Designing a minibinder against DNA polymerase III subunit chi

The surface covered by this binder ran from a helix bearing a tryptophan, through a loop containing a phenylalanine, to the edge of a strand and a further helix carrying an arginine. It belonged to DNA polymerase III subunit chi from Sphaerotilaceae, part of the bacterial DNA replication machinery.

Target sequence: MTEVNFYTGVPDRQVYACRLLRKTQAAGLTVGIWGPMRLLERLDQTLWTFDPGEFLPHLLLRADTPAPLRERTPILLSDQLDALAGCQVLLNFEPGVPPGLERFERVLELVSTDAEQVAAGRGRFKAYKALGLTLNHHVMSA

The binder was an 84-residue protein that met this surface with its strands, its first helix and several loops.

Starting sequence: MIKIVRKEIESKGKNLLIEVLFDFDEGKANPQVIDLKTNKAIAGGSKLPLKEFKKIIRKLASNPKAPKSVKVIKEIVDEVLGPN

The predicted pose of the binder on its target:
């Protein structure tokens, strides 16, 4: 059954996402990142330079991405949720609950202190709870 | 024209395939470092414009603690695109 990890009070979602991706990579898990293309392009750039001297294996998916490249890469970014369905973990950057989330072992949710993100995050939290999913809530201190 | 440079190295007990793709038609490039035992990437990235790719790789490789694979990627980039 899909488990949801909620991280709230996150000062910078981009920075914290990189930390989570490093952890999931170390655990040998595959991650799909779903969100609006503008956010994904920014995260794609950050993943190149987040670690000094090395970089996490990542790929922003395009329509022409070769299948072998996609299959070898454990961190995939796409604005098309179905393109990420083979991943074990979903990192959600959309304001709504991912449709068909049961396809993933785990969903990661990052909520900043921004009022719009807080409101949308509360909506998703309630929806996950109403679905009866296991929720692990982590509150980040300022 | 697409140019692919491949090198196999041993690093920290792993046999790695380094693959750098240069897409001169699009003016972009990207690397992968593949663990040959698992056939999974342990480093890699999306295509970047050639000038930006060169700048990023040189910056990463300038760290004395950068993995051997990153330094080999820098050597490949310098050979194909020229040093700055």
């Amino acid at each position: 059954m899909t488990e949801v990890n909620f991280y709230t009070g996150v000062p910078d979602r981009q920075v914290y996402a990189c930390r989570l991706l490093r952890k999931t990579q170390a655990a040998g898990l595959t991650v799909g990142i779903w969100g609006p293309m503008r956010l994904l392009e920014r995260l794609d750039q950050t993943l190149w330079t987040f670690d000094p001297g090395e970089f996490l294996p990542h790929l922003l998916l395009r329509a022409d991405t070769p299948a072998p490249l996609r299959e070898r890469t454990p961190i995939l970014l796409s604005d098309q949720l179905d393109a990420l369905a083979g991943c074990q973990v979903l990192l959600n950057f959309e304001p709504g609950v991912p449709p068909g989330l049961e396809r993933f072992e785990r969903v990661l949710e990052l909520v900043s202190t921004d009022a719009e993100q807080v409101a949308a995050g509360r909506g998703r939290f309630k929806a996950y709870k109403a679905l009866g999913l296991t929720l692990n809530h982590h509150v980040m201190s300022a | 024209m697409i140019k692919i440079v491949r090198k196999e190295i041993e690093s920290k007990g792993k046999n790695l395939l380094i693959e750098v793709l240069f897409d001169f038609d699009e003016g972009k490039a990207n690397p992968q470092v593949i663990d040959l035992k698992t056939n999974k990437a342990i480093a890699g990235g999306s295509k970047l414009p050639l000038k930006e790719f060169k700048k990023i790789i040189r910056k990463l490789a300038s760290n004395p603690k950068a993995p051997k694979s990153v330094k080999v990627i820098k050597e490949i980039v310098d050979e194909v695109l020229g040093p700055n």

All structures here were computed, and every statement about binding is a prediction from a modelled interface, not a measurement. Each candidate was made from the best design so far and compared with it.

1. Proline 31 to tyrosine and alanine 43 to isoleucine, in the binder's third and fourth strands, together had a large negative predicted effect. The proline had rested against target Trp48 and Phe55, and the alanine against Phe55. The candidate could not be placed reliably on the target, so its contacts were unknown. The larger side chains may have lacked room, though neither could be blamed individually. Both were dropped.

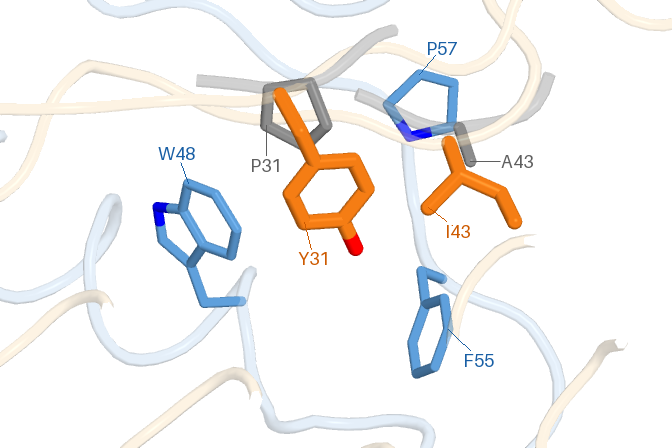
Proline 31 to tyrosine and alanine 43 to isoleucine near target Trp48, Phe55 and Pro57, with old side chains gray, new ones orange and target residues blue. Only one of the repeated predictions is pictured each time, with dashes for its possible hydrogen bonds; the text counts only contacts that most of the models share.

2. Asparagine 63 to histidine, in the loop after the binder's first helix, left predicted affinity about the same. Asparagine had touched target Gly53, and the histidine ring reached Pro52 as well. The extra contact apparently added little, and the starting design stayed.

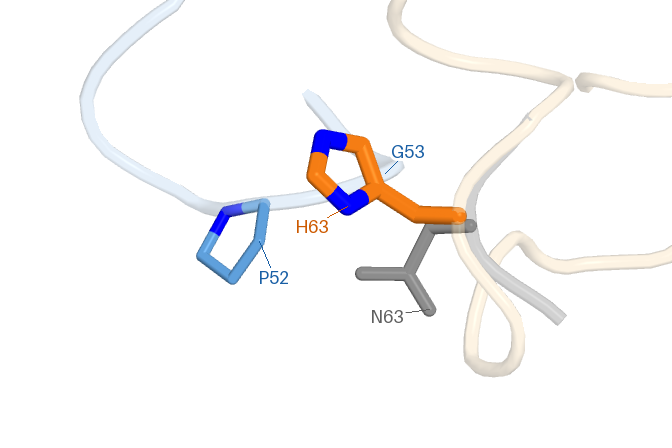
Asparagine 63 to histidine beside target Pro52 and Gly53.

3. With leucine 48 to phenylalanine, in a binder loop, the candidate was predicted to bind far more weakly. The ring kept leucine's contact with target Trp48 and added Gln45, while binder Ile57 met target Phe55. However, binder Leu60 and Asn63 lost touch with target Gly53, and binder Gln32 lost its hydrogen bond to target Thr73. The bulkier residue may have shifted the binder's seating, and leucine was retained.

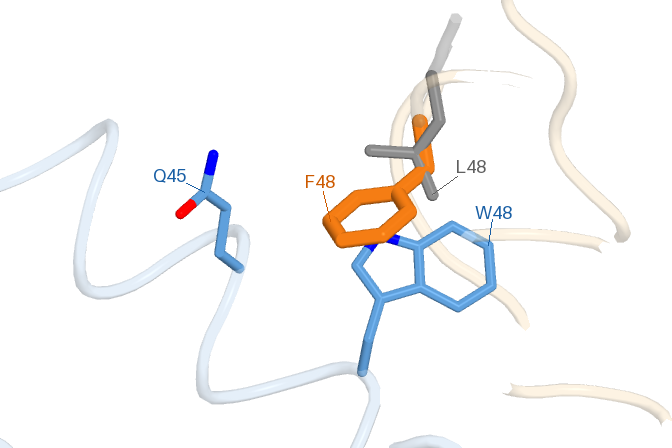
Leucine 48 to phenylalanine with target Gln45 and Trp48.

4. Lysine 40 to methionine, in the binder's fourth strand, increased predicted affinity. Lysine had lain against target Arg72 and hydrogen-bonded to the backbone of Glu71. Methionine gave up that bond, kept the Arg72 contact and reached target Pro74. A flexible, nonpolar chain probably suited the proline ring and the arginine's hydrocarbon stem. This candidate became the best design so far.

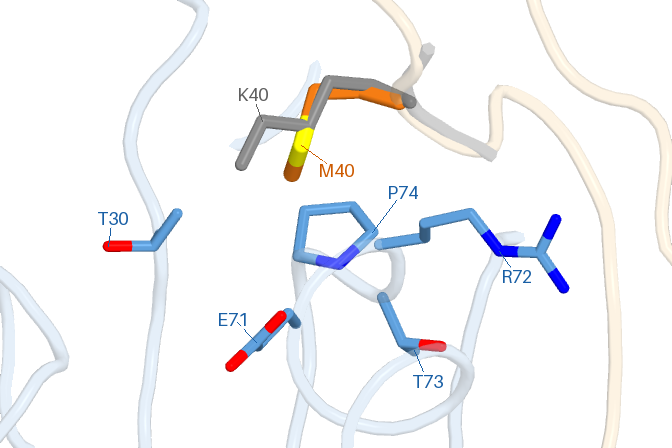
Lysine 40 to methionine among target Thr30, Glu71, Arg72, Thr73 and Pro74.

5. Glutamine 32 to methionine and isoleucine 34 to valine, both in the binder's third strand, decreased predicted affinity. Methionine still touched target Leu69 but lacked glutamine's hydrogen bonds to Arg72 and Thr73. Valine, like isoleucine, lay against target Arg72, and binder Ser46 gained a backbone hydrogen bond with target His58. The lost polar contacts were a plausible cause, although the shorter valine could also have mattered. Neither replacement was kept.

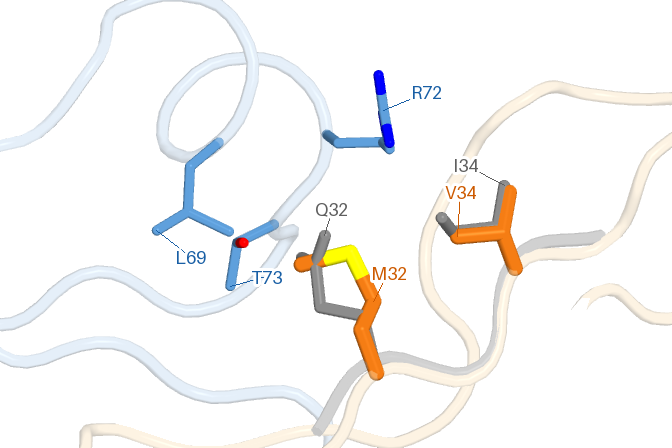
Glutamine 32 to methionine and isoleucine 34 to valine near target Leu69, Arg72 and Thr73.

6. For glutamate 19 to glutamine, in the binder's second strand, the predicted effect was neutral. Glutamate had formed a salt bridge with target Arg72, which the uncharged glutamine only grazed. The bridge seemed to contribute little, as often happens when water competes for both charges. The design kept glutamate.

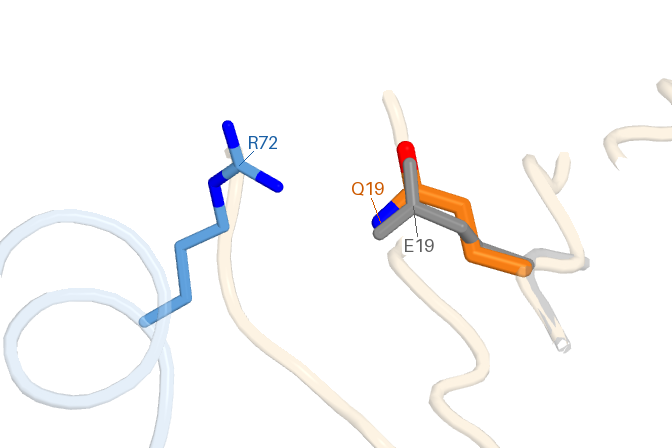
Glutamate 19 to glutamine beside target Arg72.

7. Glycine 44 to glutamate, in the binder's fourth strand, sharply decreased predicted affinity. The backbone hydrogen bonds to target His58 survived, and the new side chain touched target Pro57, Leu59 and Thr73, hydrogen-bonding to the threonine. Meanwhile, binder Gln32 lost its contact with target Leu69 and its own bond to Thr73. Fitting a charged group into this space probably cost more than the new contacts returned, and glycine stayed.

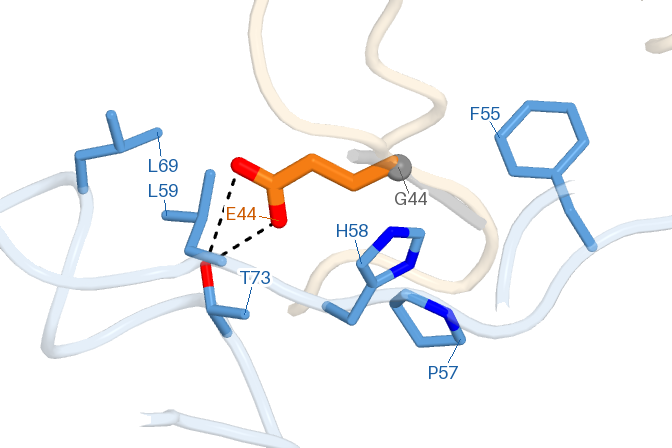
Glycine 44 to glutamate among target Phe55, Pro57, His58, Leu59, Leu69 and Thr73.

8. Changing binder glutamate 19 to valine made no appreciable difference to predicted affinity. The salt bridge to target Arg72 disappeared, and valine found no lasting partner on the target. Together with the glutamine result, this suggested that the charge at this strand position was dispensable. Valine was not carried forward.

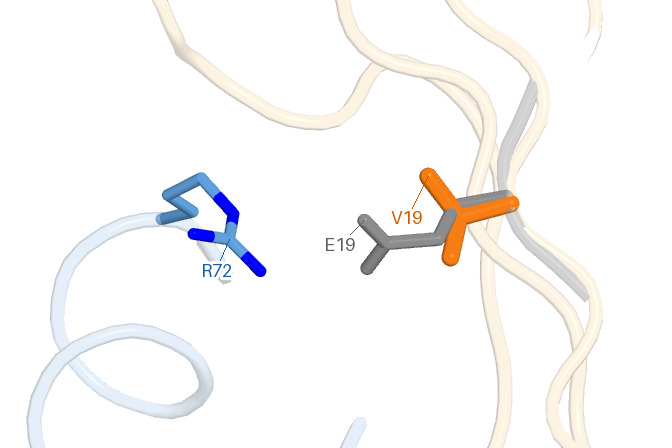
Glutamate 19 to valine, shown with target Arg72.

9. The candidate carrying leucine 60 to histidine, in the binder's first helix, was predicted to bind more tightly. Leucine had rested on target Gly53 and Phe55. Histidine kept those contacts, added Glu54, and hydrogen-bonded to the target backbone at Trp48, Gly53 and Glu54. Binder Ile57 and Val70 also met target Phe55, while a backbone pairing with target His58 passed from binder Gly44 to Ser46. The polar ring likely satisfied backbone groups that leucine could only cover. His60 joined Met40 in the best design so far.

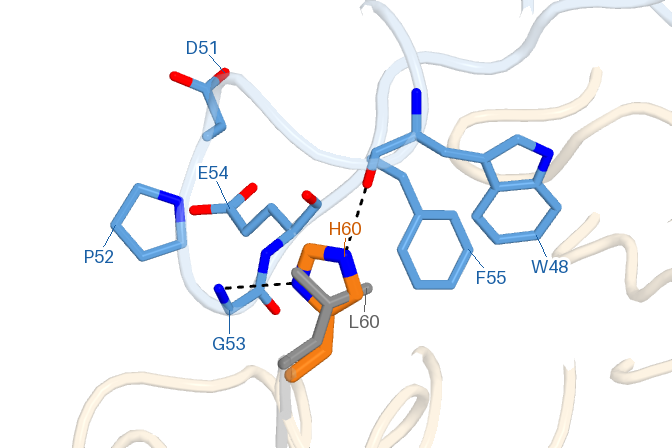
Leucine 60 to histidine with target Trp48 and the loop from Asp51 to Phe55.

10. Asparagine 63 to histidine, now in a binder carrying Met40 and His60, had essentially no predicted effect. As before, this loop residue extended its contact from target Gly53 to include Pro52. The nearby His60 did not appear to make that contact more valuable, and asparagine remained.

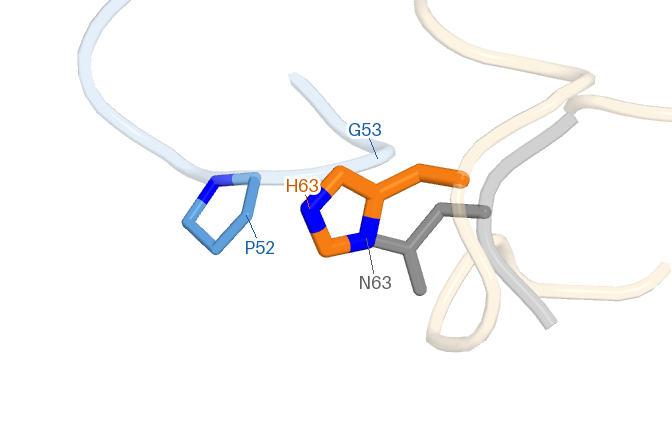
Asparagine 63 to histidine near target Pro52 and Gly53.

11. After histidine 60 to lysine, in the binder's first helix, predicted affinity held roughly steady. Lysine covered the same target residues, Gly53, Glu54 and Phe55. It also hydrogen-bonded to the target backbone at Trp48 and Glu54, with Asp51 taking the place of Gly53, although binder Val70 lost contact with target Phe55. This suggested that donating hydrogen bonds mattered more here than having a ring. Histidine was retained.

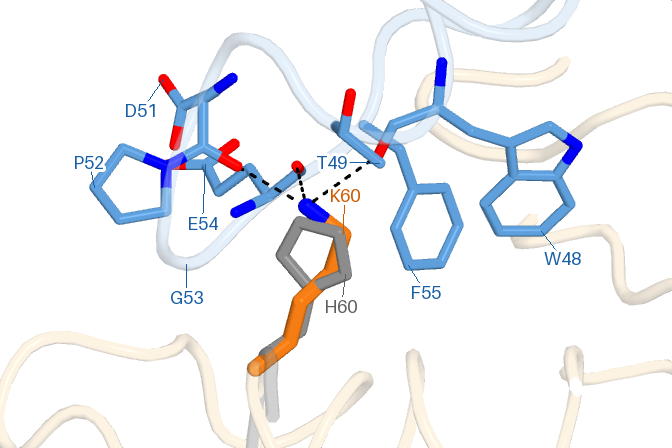
Histidine 60 to lysine with target Trp48, Thr49 and the loop from Asp51 to Phe55.

12. Glycine 45 to leucine, in the loop after the binder's fourth strand, had a strongly negative predicted effect. Glycine had only brushed target Trp48 and His58, whereas leucine pressed against Gln45 and Trp48. Binder His60 gained a hydrogen bond to the backbone of target Pro52, but binder Glu26 and Lys28 parted from target Arg62, breaking the glutamate's salt bridge. The binder seemed to have shifted to accommodate the side chain, and the replacement was discarded.

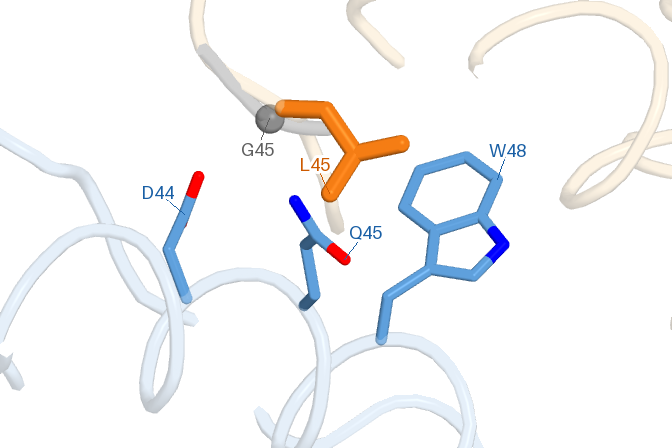
Glycine 45 to leucine near target Asp44, Gln45 and Trp48, with the old binder laid onto the new pose.

13. With glutamine 32 to lysine, in its third strand, the binder was predicted to bind more weakly. Contact with target Leu69 persisted, but the hydrogen bond to Thr73 was lost and a positive charge now sat near target Arg72. Binder Glu19 also lost its salt bridge to that arginine. Since the bridge had seemed dispensable, repulsion and the missing hydrogen bond were likelier causes. Glutamine stayed.

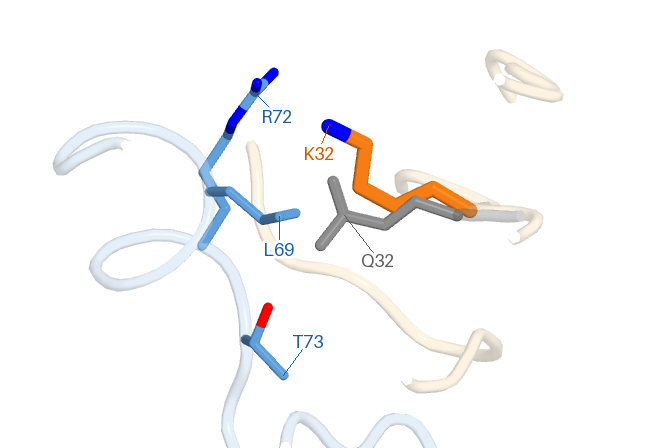
Glutamine 32 to lysine beside target Leu69, Arg72 and Thr73.

14. Lysine 47 to glutamate, in a binder loop, left predicted affinity largely unchanged. Lysine had placed a positive charge near target Arg62, and glutamate turned that encounter into a salt bridge. Binder Glu26 lost its own bridge to the same arginine, however, so the exchange of partners may have cancelled any benefit. The replacement was not adopted.

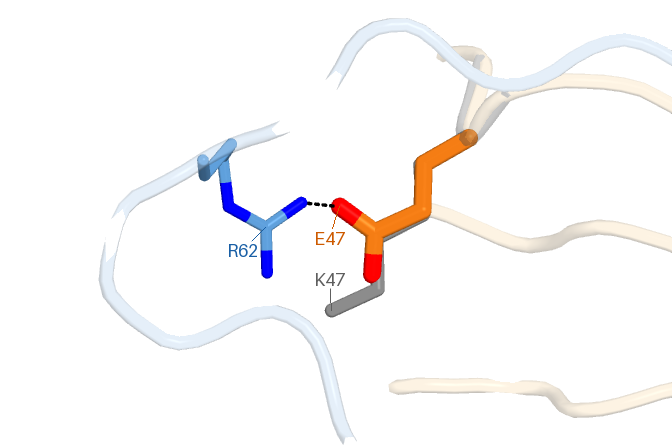
Lysine 47 to glutamate next to target Arg62.

15. Isoleucine 73 to tyrosine, in the binder's second helix, produced a large decrease in predicted affinity. Isoleucine had scarcely reached target Phe55, while tyrosine sat against it. Binder Pro31 and Ala43 lost their contacts with that ring, and binder His60 lost its bond to the backbone of target Trp48. New contacts formed, including binder Gly44 and Ile56 with target Phe55, but the tyrosine appeared to have disrupted a better fit. Isoleucine was kept.

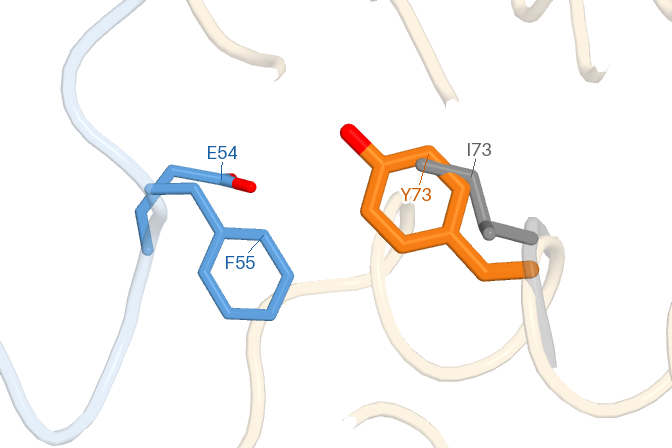
Isoleucine 73 to tyrosine near target Glu54 and Phe55.

16. Glycine 45 to glutamine in a binder loop, paired with histidine 60 to isoleucine in the first helix, gave a candidate predicted to bind much more weakly. Where glycine had skimmed target Trp48 and His58, glutamine reached Leu69 and Thr73. Isoleucine touched target Gly53 and Phe55 but could not supply histidine's hydrogen bonds. The salt bridges to target Arg62 and Arg72 also disappeared, as did the bond from binder Ser46 to target Trp48. Either replacement could have contributed, and both were dropped.

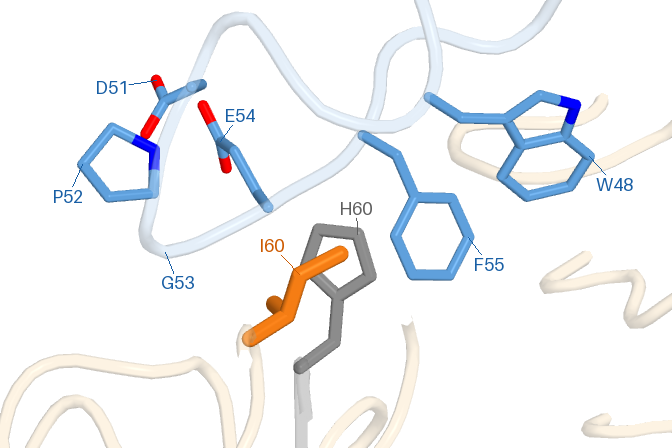
Histidine 60 to isoleucine with target Trp48 and the loop from Asp51 to Phe55.

17. For asparagine 30 to tyrosine, in the binder's third strand, the predicted effect was negligible. Asparagine had made only glancing contact with target Leu69, and tyrosine settled against it. That fuller contact brought no clear gain, for reasons the contacts did not reveal. The best design so far stood.

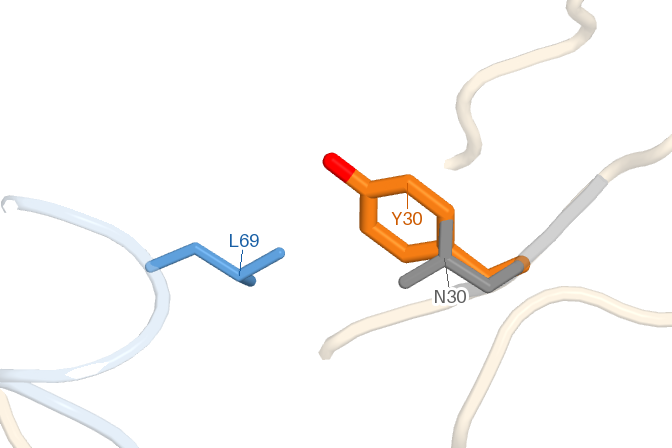
Asparagine 30 to tyrosine beside target Leu69.

18. Histidine 60 to phenylalanine, in the binder's first helix, decreased predicted affinity. The new ring touched target Trp48, Pro52 and Phe55 but made none of histidine's hydrogen bonds to the backbone. Binder Asn63 and Ala66 also lost contact with target Gly53. Alongside the leucine and lysine results, this pointed to a preference for a hydrogen-bond donor, and histidine stayed.

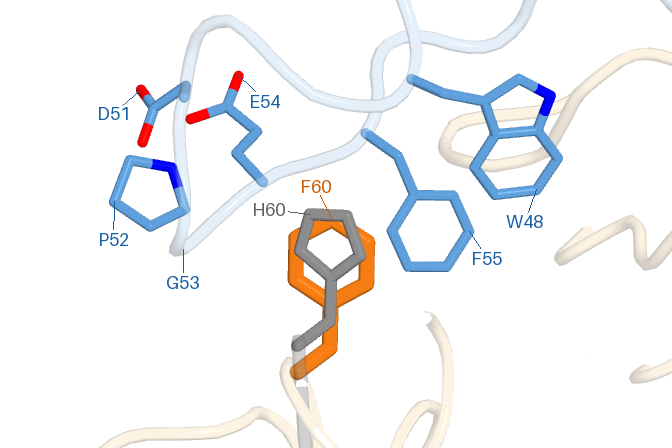
Histidine 60 to phenylalanine with target Trp48 and the loop from Asp51 to Phe55.

19. Asparagine 30 to leucine in the binder's third strand, combined with asparagine 63 to histidine in a loop, had a positive predicted effect. Leucine rested against target Leu69, which asparagine had only grazed, and histidine added target Pro52 to the Gly53 contact. Binder Ile73 also drew against target Phe55. Histidine alone had been neutral, so the nonpolar pairing of leucines may have helped, perhaps fitting better than tyrosine had. Leu30 was never tried alone, however, and the gain may have needed both replacements. Both were kept.

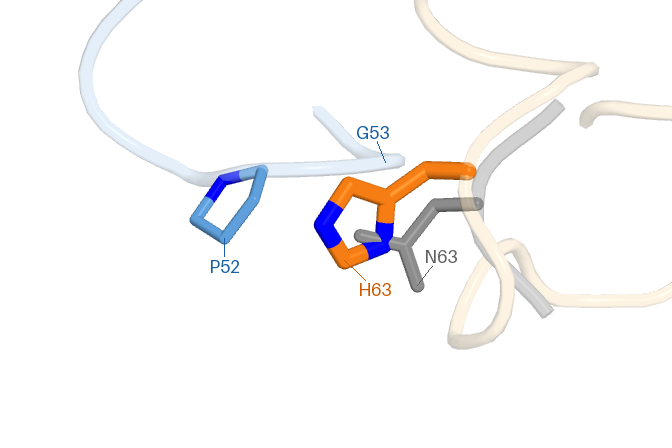
Asparagine 63 to histidine alongside target Pro52 and Gly53.

Candidate 19 was the best design overall and was predicted to bind far more tightly than the starting design. It carried asparagine 30 to leucine, lysine 40 to methionine, leucine 60 to histidine and asparagine 63 to histidine.

Final sequence: MIKIVRKEIESKGKNLLIEVLFDFDEGKALPQVIDLKTNMAIAGGSKLPLKEFKKIIRKHASHPKAPKSVKVIKEIVDEVLGPN

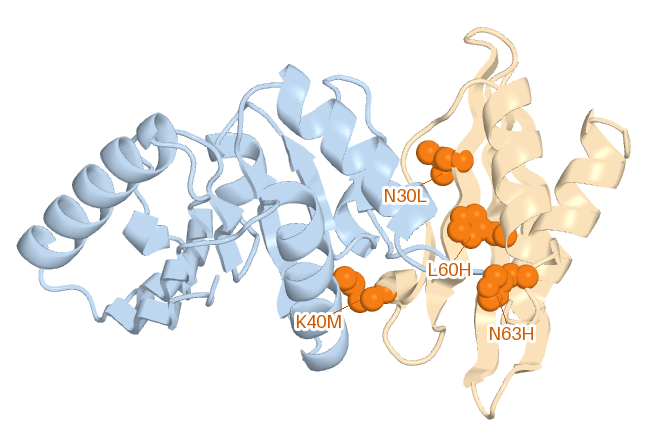
The final complex, with the target pale blue, the binder pale orange and the side chains that differ from the start as orange spheres.

Against this target, the predictions favored a close, uncrowded fit around its Trp48 and Phe55. Binder Pro31, Leu48, Phe53 and Ile56 covered the tryptophan, while Pro31, Ala43, Ile57, Val70 and Ile73 surrounded the phenylalanine. Beside this nonpolar patch, binder position 60 did best with a side chain that could donate hydrogen bonds to the target backbone, either histidine or lysine.

Along the target stretch from Leu69 to Pro74, the predictions favored methionine at binder position 40 and a neutral, hydrogen-bonding glutamine at 32. Leucine at binder position 30 was favored in combination with histidine at 63. The backbones of binder Ala41, Gly44 and Ser46 supplied further hydrogen bonds, the first to target Arg72 and the others to target His58. Removing the salt bridge from binder position 19, or introducing one at 47, made little predicted difference.

The changes to avoid, by these predictions, were a positive charge at binder position 32, a purely nonpolar side chain at 60, large residues in place of binder Gly44 or Gly45, and extra bulk facing the target's two aromatic rings. Several such replacements made new contacts of their own while undoing others across the interface.